Designing an antibody Fv against a UPF0033 domain-containing protein from Actinomycetes

The chemical problem at this site is a largely helical patch of nonpolar side chains interspersed with arginines. A binder has to cover the greasy surface while accommodating positive charges that are costly to bury unpaired. The target is a UPF0033 domain-containing protein from Actinomycetes, possibly just one domain of it. All structures here are computed, and each effect comes from a model's assessment of the predicted interface, not from measurement.

Target sequence: MGGRRAVTTVDARGLRCPAPVIRLARAAADAPPGTELTVLATDPAAVHDVPAWARMRGHEMVSATEQDGVHSLTVRTHA

Starting Fv: VH: EVQLVESGGGLVKPGGSLKLSCAASGFDFSDDYMSWVRQTPEKRLEWVAMIDHEGGGTYYPDSVKGRFTISRDNAKNTLYLQMSSLRSEDTAMYYCARTLMSPLFAYWGQGTLVTVSS VL: DIQMTQSPASQSASLGESVTITCLASQTIEDFIAWYQQKPGKSPQLLIYAADLLADGVPSRFSGSGSGTKFSFKISSLQAEDFVSYYCQQLYQPPWTFGGGTKLEIK

This is the structural model for those sequences.
């Protein structure tokens, strides 16, 4: 496999749900399979909504981290 | 395959009580928010209740708040709806659904019919 | 509560035609809308979310558009299996309300 794909970051800080997961979903719809996408969110509901959306779409949860009230939620897209 | 199978519906008189169940399989039940949505005889769809993945957060519209209680048993992969003080307007097909917190009802069961009639 | 006004309540059309169904929200819901199909005797199935994103496995003849208060759902090149009922739902705030539905009938 070639070099690592660039991670696209979707900034949804300050937005309430469902905006973080919807913005991530729009970015995922335009991305080739295997793309890693990270959404930045401050609404804690995103911590549960993003993994649930990923499961419903067949995407992989890669990571979920938090620093200073900002959640970084990374998925990898599938076909 | 994701399956949601509702049961416990039936005929009940106004003021009565009924408990619905939804057996879930084909996914990790404890990861998901779950909801109840009903469809009236006039074919209107109405959200009825939502519960978070751990069971601690429950949400209801004013039309059923105080009369209906959603709950879950993650060890049994089962969702419940306890209904009390039933009214004729509660007559509907009751569906359970896998959902996000801002409910996108992505997977629905086949429903269980509740009829409230004298 | 956000009222979703769906029109028309019923629509006749022929195979191969296109139809458009409309939902009006009583206040802005941004693009936080979903569309469902319901076949007779079956539960609803998700077709579209976020106004224009197709759920997995949904044929490309289904599409959605709109933002704010006015939303459209279109079926191009109608197939026999499309003559069923359709509902919109807002995802913006509780209580999570639906449109009144549209029954699509073959002419």
């Amino acid at each position: 496999m070639g070099g690592r794909r660039a991670v696209t970051t979707v900034d949804a800080r300050g937005l309430r749900c469902p905006a973080p997961v919807i913005r991530l979903a729009r970015a995922a719809a335009d991305a080739p399979p295997g793309t890693e996408l990270t959404v930045l969110a401050t609404d804690p509901a995103a911590v549960h909504d993003v993994p649930a959306w990923a499961r419903m779409r067949g995407h992989e949860m890669v990571s979920a981290t938090e620093q200073d009230g900002v959640h970084s939620l990374t998925v990898r897209t599938h076909a | 395959e994701v399956q949601l199978v509702e049961s416990g519906g039936g005929l009940v008189k106004p003021g009565g009580s009924l408990k619905l169940s939804c057996a879930a399989s084909g996914f990790d039940f404890s990861d998901d928010y779950m909801s109840w949505v009903r469809q009236t005889p006039e074919k209107r769809l109405e959200w009825v209740a939502m519960i978070d993945h751990e069971g601690g957060g429950t949400y209801y519209p004013d039309s059923v708040k105080g009369r209906f209680t959603i709950s879950r048993d993650n060890a049994k992969n089962t969702l419940y709806l306890q209904m009390s003080s039933l009214r004729s307007e509660d007559t509907a097909m009751y569906y359970c659904a896998r959902t996000l917190m801002s409910p996108l009802f992505a997977y629905w069961g086949q429903g269980t019919l509740v009829t409230v009639s004298s | 509560d956000i009222q979703m006004t769906q029109s028309p309540a019923s629509q006749s059309a022929s195979l191969g035609e296109s139809v458009t169904i409309t939902c009006l929200a009583s206040q802005t819901i941004e693009d936080f809308i979903a569309w469902y199909q319901q076949k007779p005797g079956k539960s609803p199935q998700l077709l579209i979310y976020a106004a224009d994103l197709l759920a997995d496995g949904v044929p490309s003849r289904f599409s959605g558009s709109g933002s704010g208060t006015k939303f459209s759902f279109k079926i191009s090149s109608l197939q026999a299996e499309d003559f069923v009922s359709y509902y919109c739902q807002q995802l913006y705030q509780p209580p999570w309300t639906f449109g009144g539905g549209t029954k699509l009938e073959i002419k």

Numbering runs sequentially along each chain, not by an antibody scheme. In the starting design, our first baseline, the heavy chain meets target His48, Asp49, Ala52, Trp53, Arg55 and Met56. The light chain covers target Pro18, Ala19, Ile22 and Ala25 and pairs aspartates with target Arg26 and Arg57.

The first candidate is light-chain D31E/F32H, and computed binding goes down. In CDR-L1, Asp31 forms a salt bridge with target Arg26, whereas the longer glutamate only grazes it. Histidine covers target Pro18, Ala19 and Ile22 just as phenylalanine does. Packing also slips elsewhere, including heavy-chain Tyr33 against target His48. The lost bridge is a plausible cause, although the mutations are not tested separately.

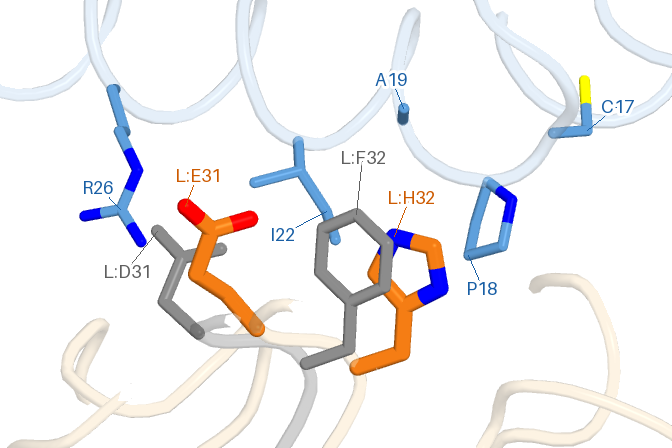
Light-chain D31E/F32H near target Pro18, Ala19, Ile22 and Arg26, with old side chains in gray, new ones in orange and target residues in blue. In every panel, a dashed line is a polar contact in that particular model; the description keeps to bonds found in a majority of the models.

Heavy-chain D31Q/H53M leaves computed binding about where it was, so the baseline stays. Position 31 in CDR-H1 hydrogen bonds to target Arg55 through the backbone, and glutamine preserves that bond while losing the packing. In CDR-H2, methionine takes over from histidine against target His48. Neither original side chain looks essential.

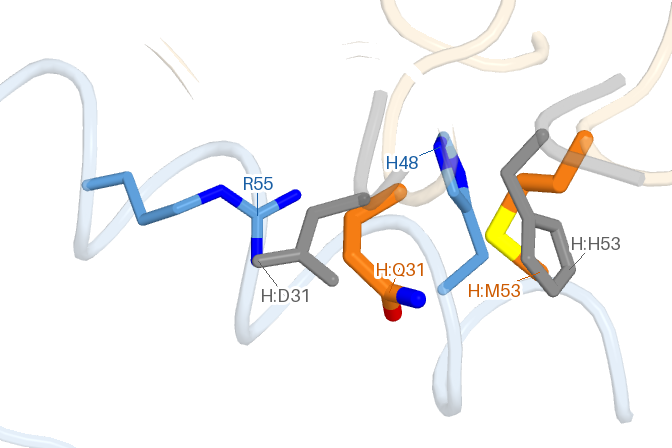
Heavy-chain D31Q/H53M beside target His48 and Arg55.

Light-chain D52Q/L53W is predicted to impair binding severely. In the baseline, these CDR-L2 residues work side by side, Asp52 bridging to target Arg26 and Leu53 lying against target Ala25 and Arg26. The candidate has no reliable docked arrangement, so its contacts cannot be read. Removing a charge while adding a bulky indole may be more than this corner can take.

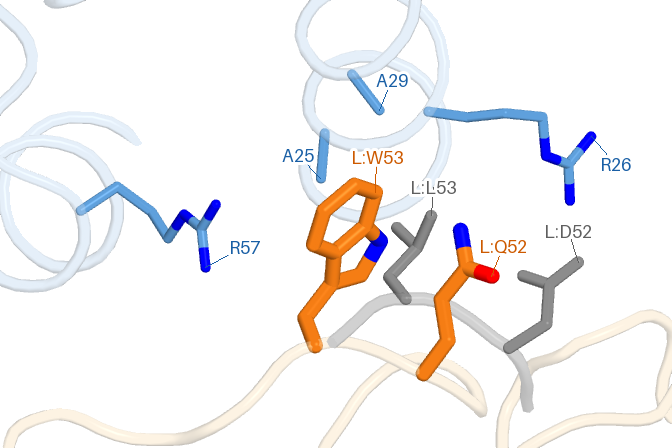
Light-chain D52Q/L53W with target Ala25, Arg26, Ala29 and Arg57.

With heavy-chain L100F / light-chain L54I, computed binding drops. Heavy-chain Leu100 in CDR-H3 rests on target Asp49, Ala52, Trp53 and Met56, and phenylalanine keeps all but Asp49. Light-chain position 54 goes from no stable contact to brushing target Arg57. Meanwhile heavy-chain Asp31 loses its hold on target Arg55, which suggests that the larger ring may displace the neighboring loop.

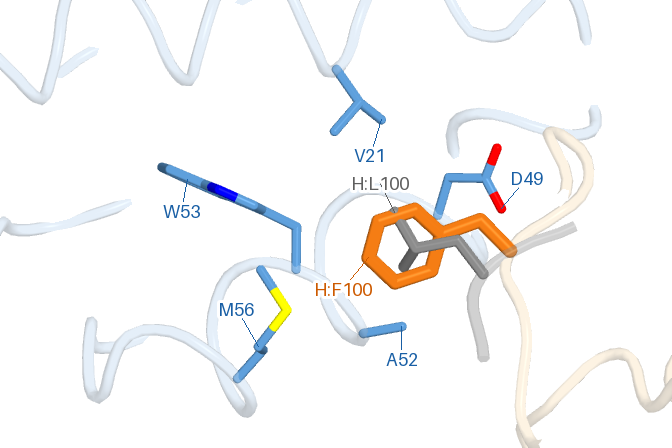
Heavy-chain L100F among target Val21, Asp49, Ala52, Trp53 and Met56.

Heavy-chain D31N / light-chain D31S is predicted to impair binding. The heavy-chain asparagine retains both the backbone bond and the packing with target Arg55. The light-chain serine, short and neutral, gives up the salt bridge and hardly reaches target Arg26. Packing on target Asp49 and Ala25 is lost too. The light-chain mutation is the likelier culprit.

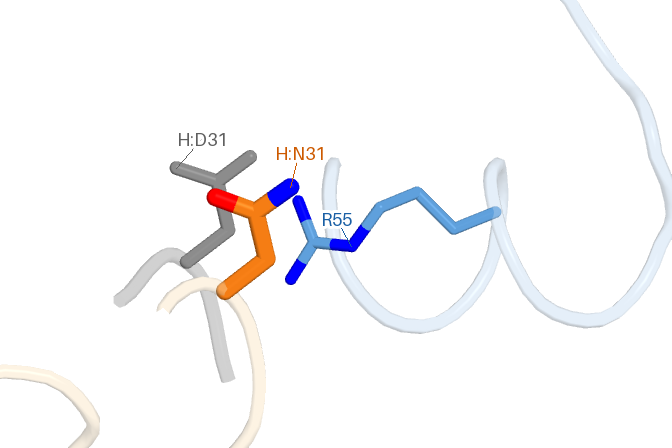
Heavy-chain D31N next to target Arg55.

Computed binding falls sharply for light-chain L54E/L91D. Glu54 gains a backbone hydrogen bond to target Arg57, while position 91 in CDR-L3 only skims target Pro18 with either side chain. Across the interface, heavy-chain Met101 picks up target Val21, but the backbone bonds from heavy-chain Asp31 to target Arg55 and from Met101 to target Asp49 disappear. An unpaired carboxylate near nonpolar surface could be unsettling the fit. The starting design remains the baseline.

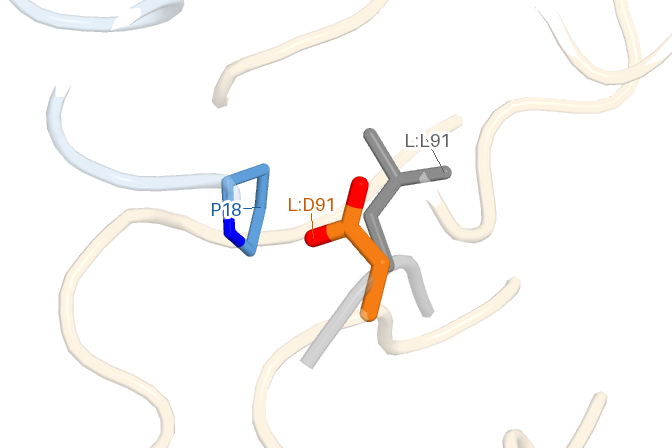
Light-chain L91D beside target Pro18.

Heavy-chain D32E/L100V is predicted to improve binding and becomes the new baseline. Glutamate preserves the CDR-H1 salt bridge to target Arg55. Valine lets go of target Asp49 but still sits on Ala52, Trp53 and Met56. Next door, heavy-chain Met101 trades its backbone bond to target Asp49 for packing on Val21 and Trp53, while heavy-chain Ser102 leaves target Pro18. A smaller residue at 100 may let the loop settle onto the nonpolar patch, consistent with the phenylalanine result, though Glu32 may contribute as well.

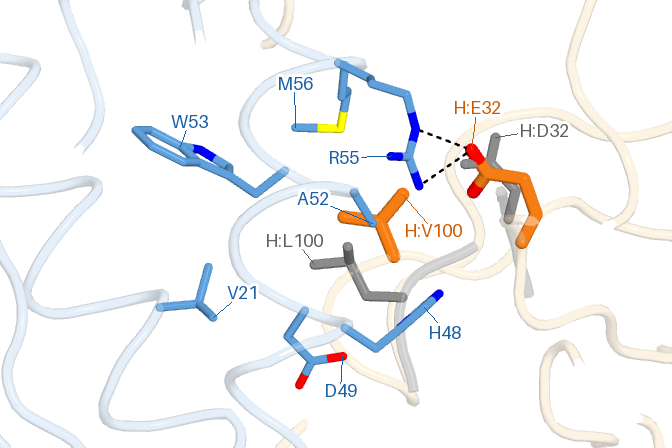
Heavy-chain D32E/L100V with target Val21, Asp49, Ala52, Trp53, Arg55 and Met56.

For heavy-chain P103I / light-chain F32Y, computed binding goes down. Isoleucine reaches target Pro18, where the CDR-H3 proline has no lasting contact, and tyrosine covers the same Pro18, Ala19 and Ile22 as phenylalanine. The contacts do not explain the decline. Losing proline's rigidity or crowding in a hydroxyl are both possibilities.

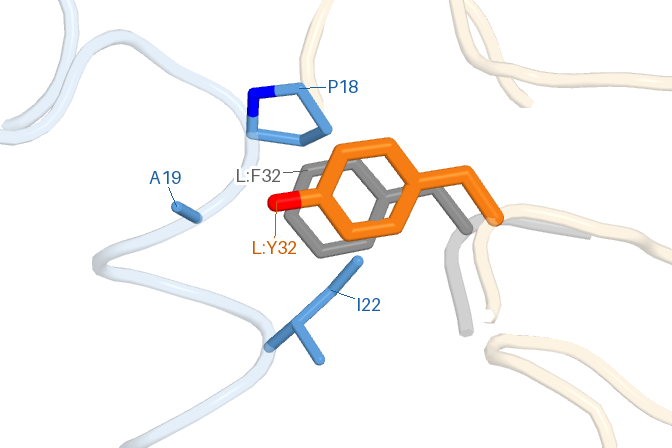
Light-chain F32Y over target Pro18, Ala19 and Ile22.

Computed binding goes up with heavy-chain D31K/Y33N, and both mutations are carried forward. Lys31 keeps the backbone bonds that Asp31 makes to target His48 and Arg55 in this baseline, and adds packing on Arg55. Asn33 still touches target His48 despite being smaller than tyrosine. New hydrogen bonds join heavy-chain His53 to target His48 and light-chain Tyr49 to target Arg57, and heavy-chain Met101 reaches target Pro18. Lysine beside arginine looks odd, but a backbone bond needs no particular charge, and a flexible side chain can point its amine toward solvent.

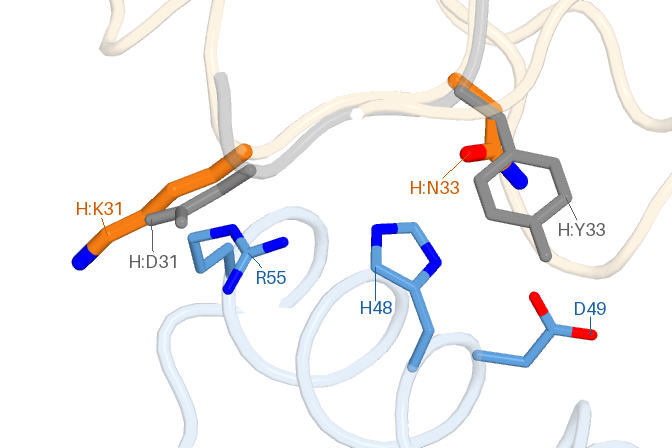
Heavy-chain D31K/Y33N near target His48, Asp49 and Arg55.

Light-chain F32H/Y92D raises computed binding and takes over as the baseline. His32 preserves the ring packing on target Pro18, Ala19 and Ile22. In CDR-L3, Tyr92 has no consistent contact, whereas Asp92 makes a backbone hydrogen bond to target Arg16, and its charge probably suits that neighborhood. Heavy-chain Met101 shifts from target Pro18 to Ile22. F32H also appears in the first candidate, with a different partner and background, so that earlier drop did not rule it out.

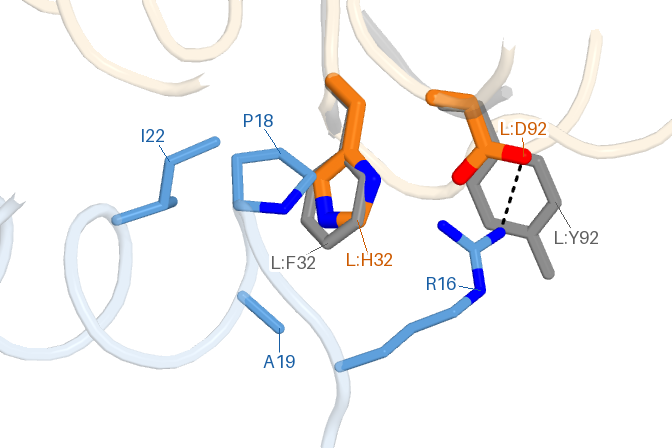
Light-chain F32H/Y92D with target Arg16, Pro18, Ala19 and Ile22.

Heavy-chain Y107D / light-chain D52N makes little difference to computed binding and is not kept. Heavy-chain Tyr107 by now only brushes target Met56, and aspartate makes no stable contact. Light-chain Asn52 replaces the salt bridge to target Arg26 with a hydrogen bond. The like-charge approach of heavy-chain Arg98 to target Arg55 also disappears, which might offset a loss. A neutral polar residue can evidently serve at 52, casting more suspicion on tryptophan in the earlier D52Q/L53W candidate.

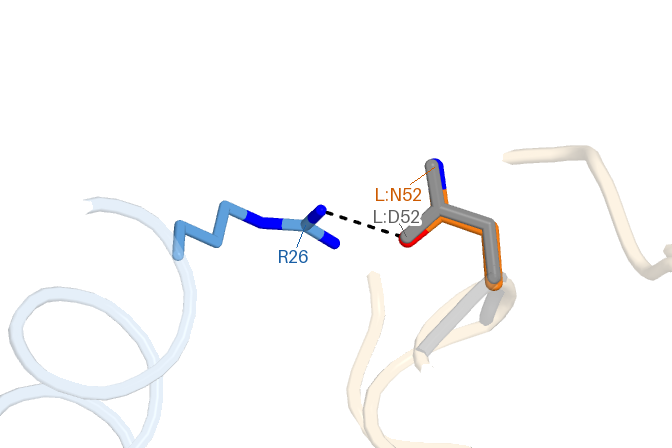
Light-chain D52N beside target Arg26.

Light-chain Y49F/D56L is predicted to bind about as well as the baseline, which stays. Framework residue Tyr49 hydrogen bonds to target Trp53 and Arg57 and lies against Trp53 and Met56. Phenylalanine lacks the hydroxyl and instead rests on target Ala25 and Met56. In CDR-L2, Leu56 packs against target Arg57 in place of the aspartate's salt bridge. Nonpolar contact seems able to replace polar contact here.

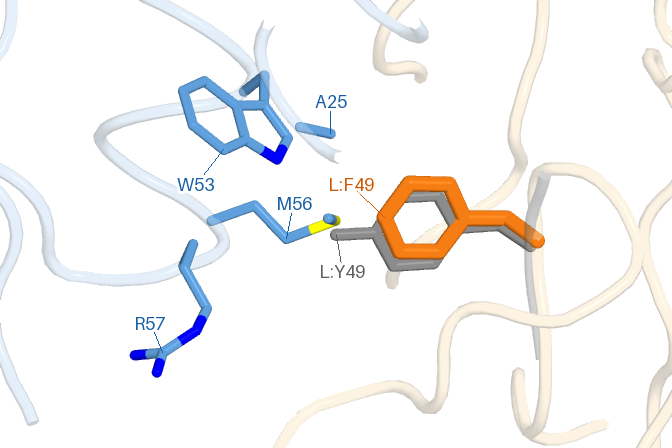
Light-chain Y49F with target Ala25, Trp53, Met56 and Arg57.

Heavy-chain E32V / light-chain D56W brings a large fall in computed binding. Valine abandons the salt bridge to target Arg55, heavy-chain Lys31 loses that arginine too, and heavy-chain Leu104 comes off target Met56. Tryptophan swaps the bridge to target Arg57 for packing, much as leucine does. Since the leucine candidate is tolerated, the missing heavy-chain acid is the stronger suspect, though the indole's bulk may add to it.

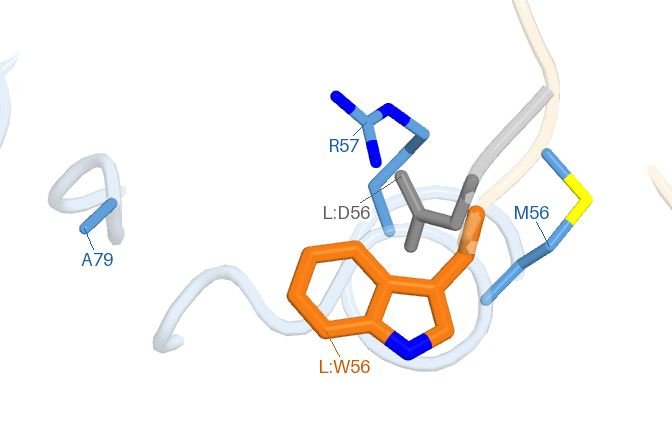
Light-chain D56W near target Met56, Arg57 and Ala79.

Computed binding holds steady with light-chain D31E/L91I, and the baseline is unchanged. This time Glu31 keeps the salt bridge to target Arg26 and also leans on Ile22. Ile91 skims target Pro18, as leucine does, and grazes Ile22. Compared with the first candidate, this suggests that either acid works at 31 if its surroundings let it reach the arginine.

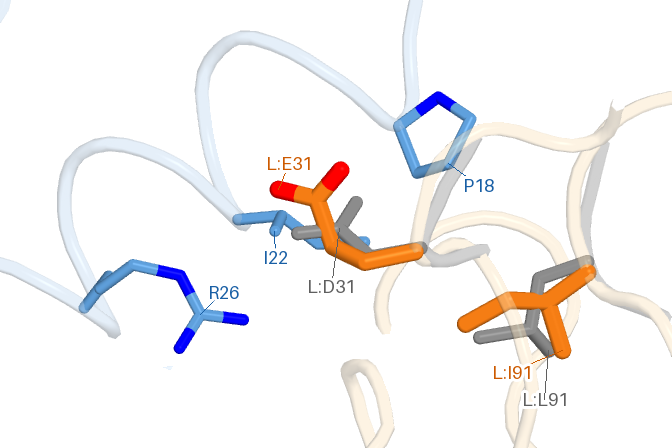
Light-chain D31E/L91I with target Pro18, Ile22 and Arg26.

Light-chain L91T/D92P is predicted to impair binding. Threonine loses leucine's light touch on target Pro18, and proline loses the backbone bond to target Arg16. Light-chain His32 also slips off target Ala19, and heavy-chain Met101 off Ile22. Proline restricts the backbone and has no amide hydrogen, so it may reshape CDR-L3.

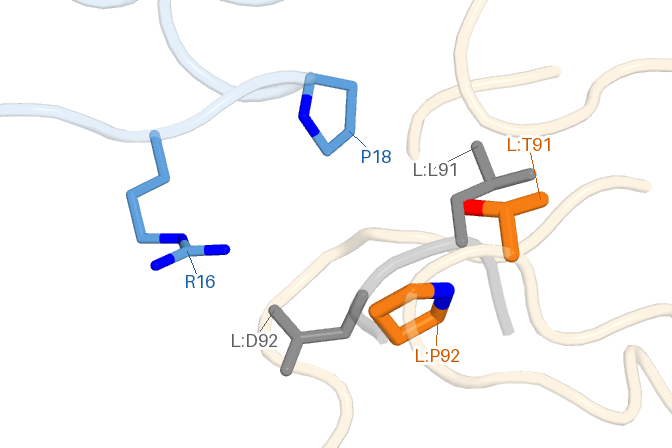
Light-chain L91T/D92P beside target Arg16 and Pro18.

The best design overall combines heavy-chain D31K/D32E/Y33N/L100V with light-chain F32H/Y92D. Its predicted binding is far better than that of the start, and its interface is modelled with confidence.

Final Fv: VH: EVQLVESGGGLVKPGGSLKLSCAASGFDFSKENMSWVRQTPEKRLEWVAMIDHEGGGTYYPDSVKGRFTISRDNAKNTLYLQMSSLRSEDTAMYYCARTVMSPLFAYWGQGTLVTVSS VL: DIQMTQSPASQSASLGESVTITCLASQTIEDHIAWYQQKPGKSPQLLIYAADLLADGVPSRFSGSGSGTKFSFKISSLQAEDFVSYYCQQLDQPPWTFGGGTKLEIK

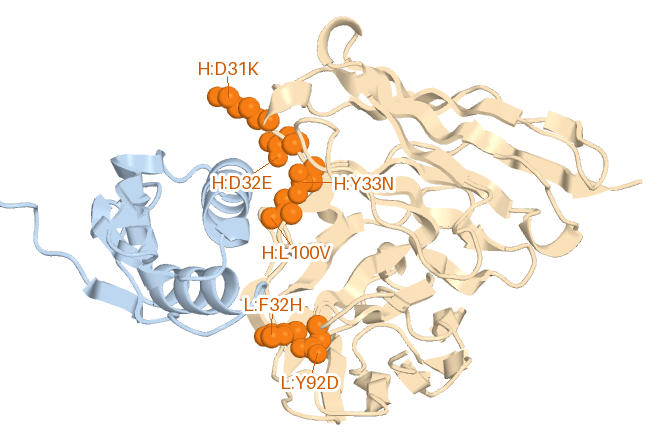
The whole final complex, with the target in pale blue, the binder in pale orange and side chains that differ from the start as orange spheres.

For this target, the predictions favor compact nonpolar packing bordered by well-placed acids. That means a small aliphatic residue at heavy-chain 100 and methionine at 101, together covering target Val21, Ile22, Trp53 and Met56, and a modest ring at light-chain 32 over target Pro18, Ala19 and Ile22. They favor acids at heavy-chain 32 for target Arg55 and light-chain 31 for Arg26, an acid or asparagine at light-chain 52, and aspartate at light-chain 92 near Arg16. Heavy-chain 31 works mainly through its backbone, with lysine there and asparagine at 33 the preferred pair. Light-chain 49 and 56 tolerate some nonpolar replacement.

The predictions disfavor bulky aromatics at heavy-chain 100 and light-chain 53, polar residues in place of leucine or isoleucine at light-chain 91, proline at light-chain 92, and leaving target Arg26 or Arg55 without an acidic partner. Because the mutations come in pairs, each single-position preference remains an inference.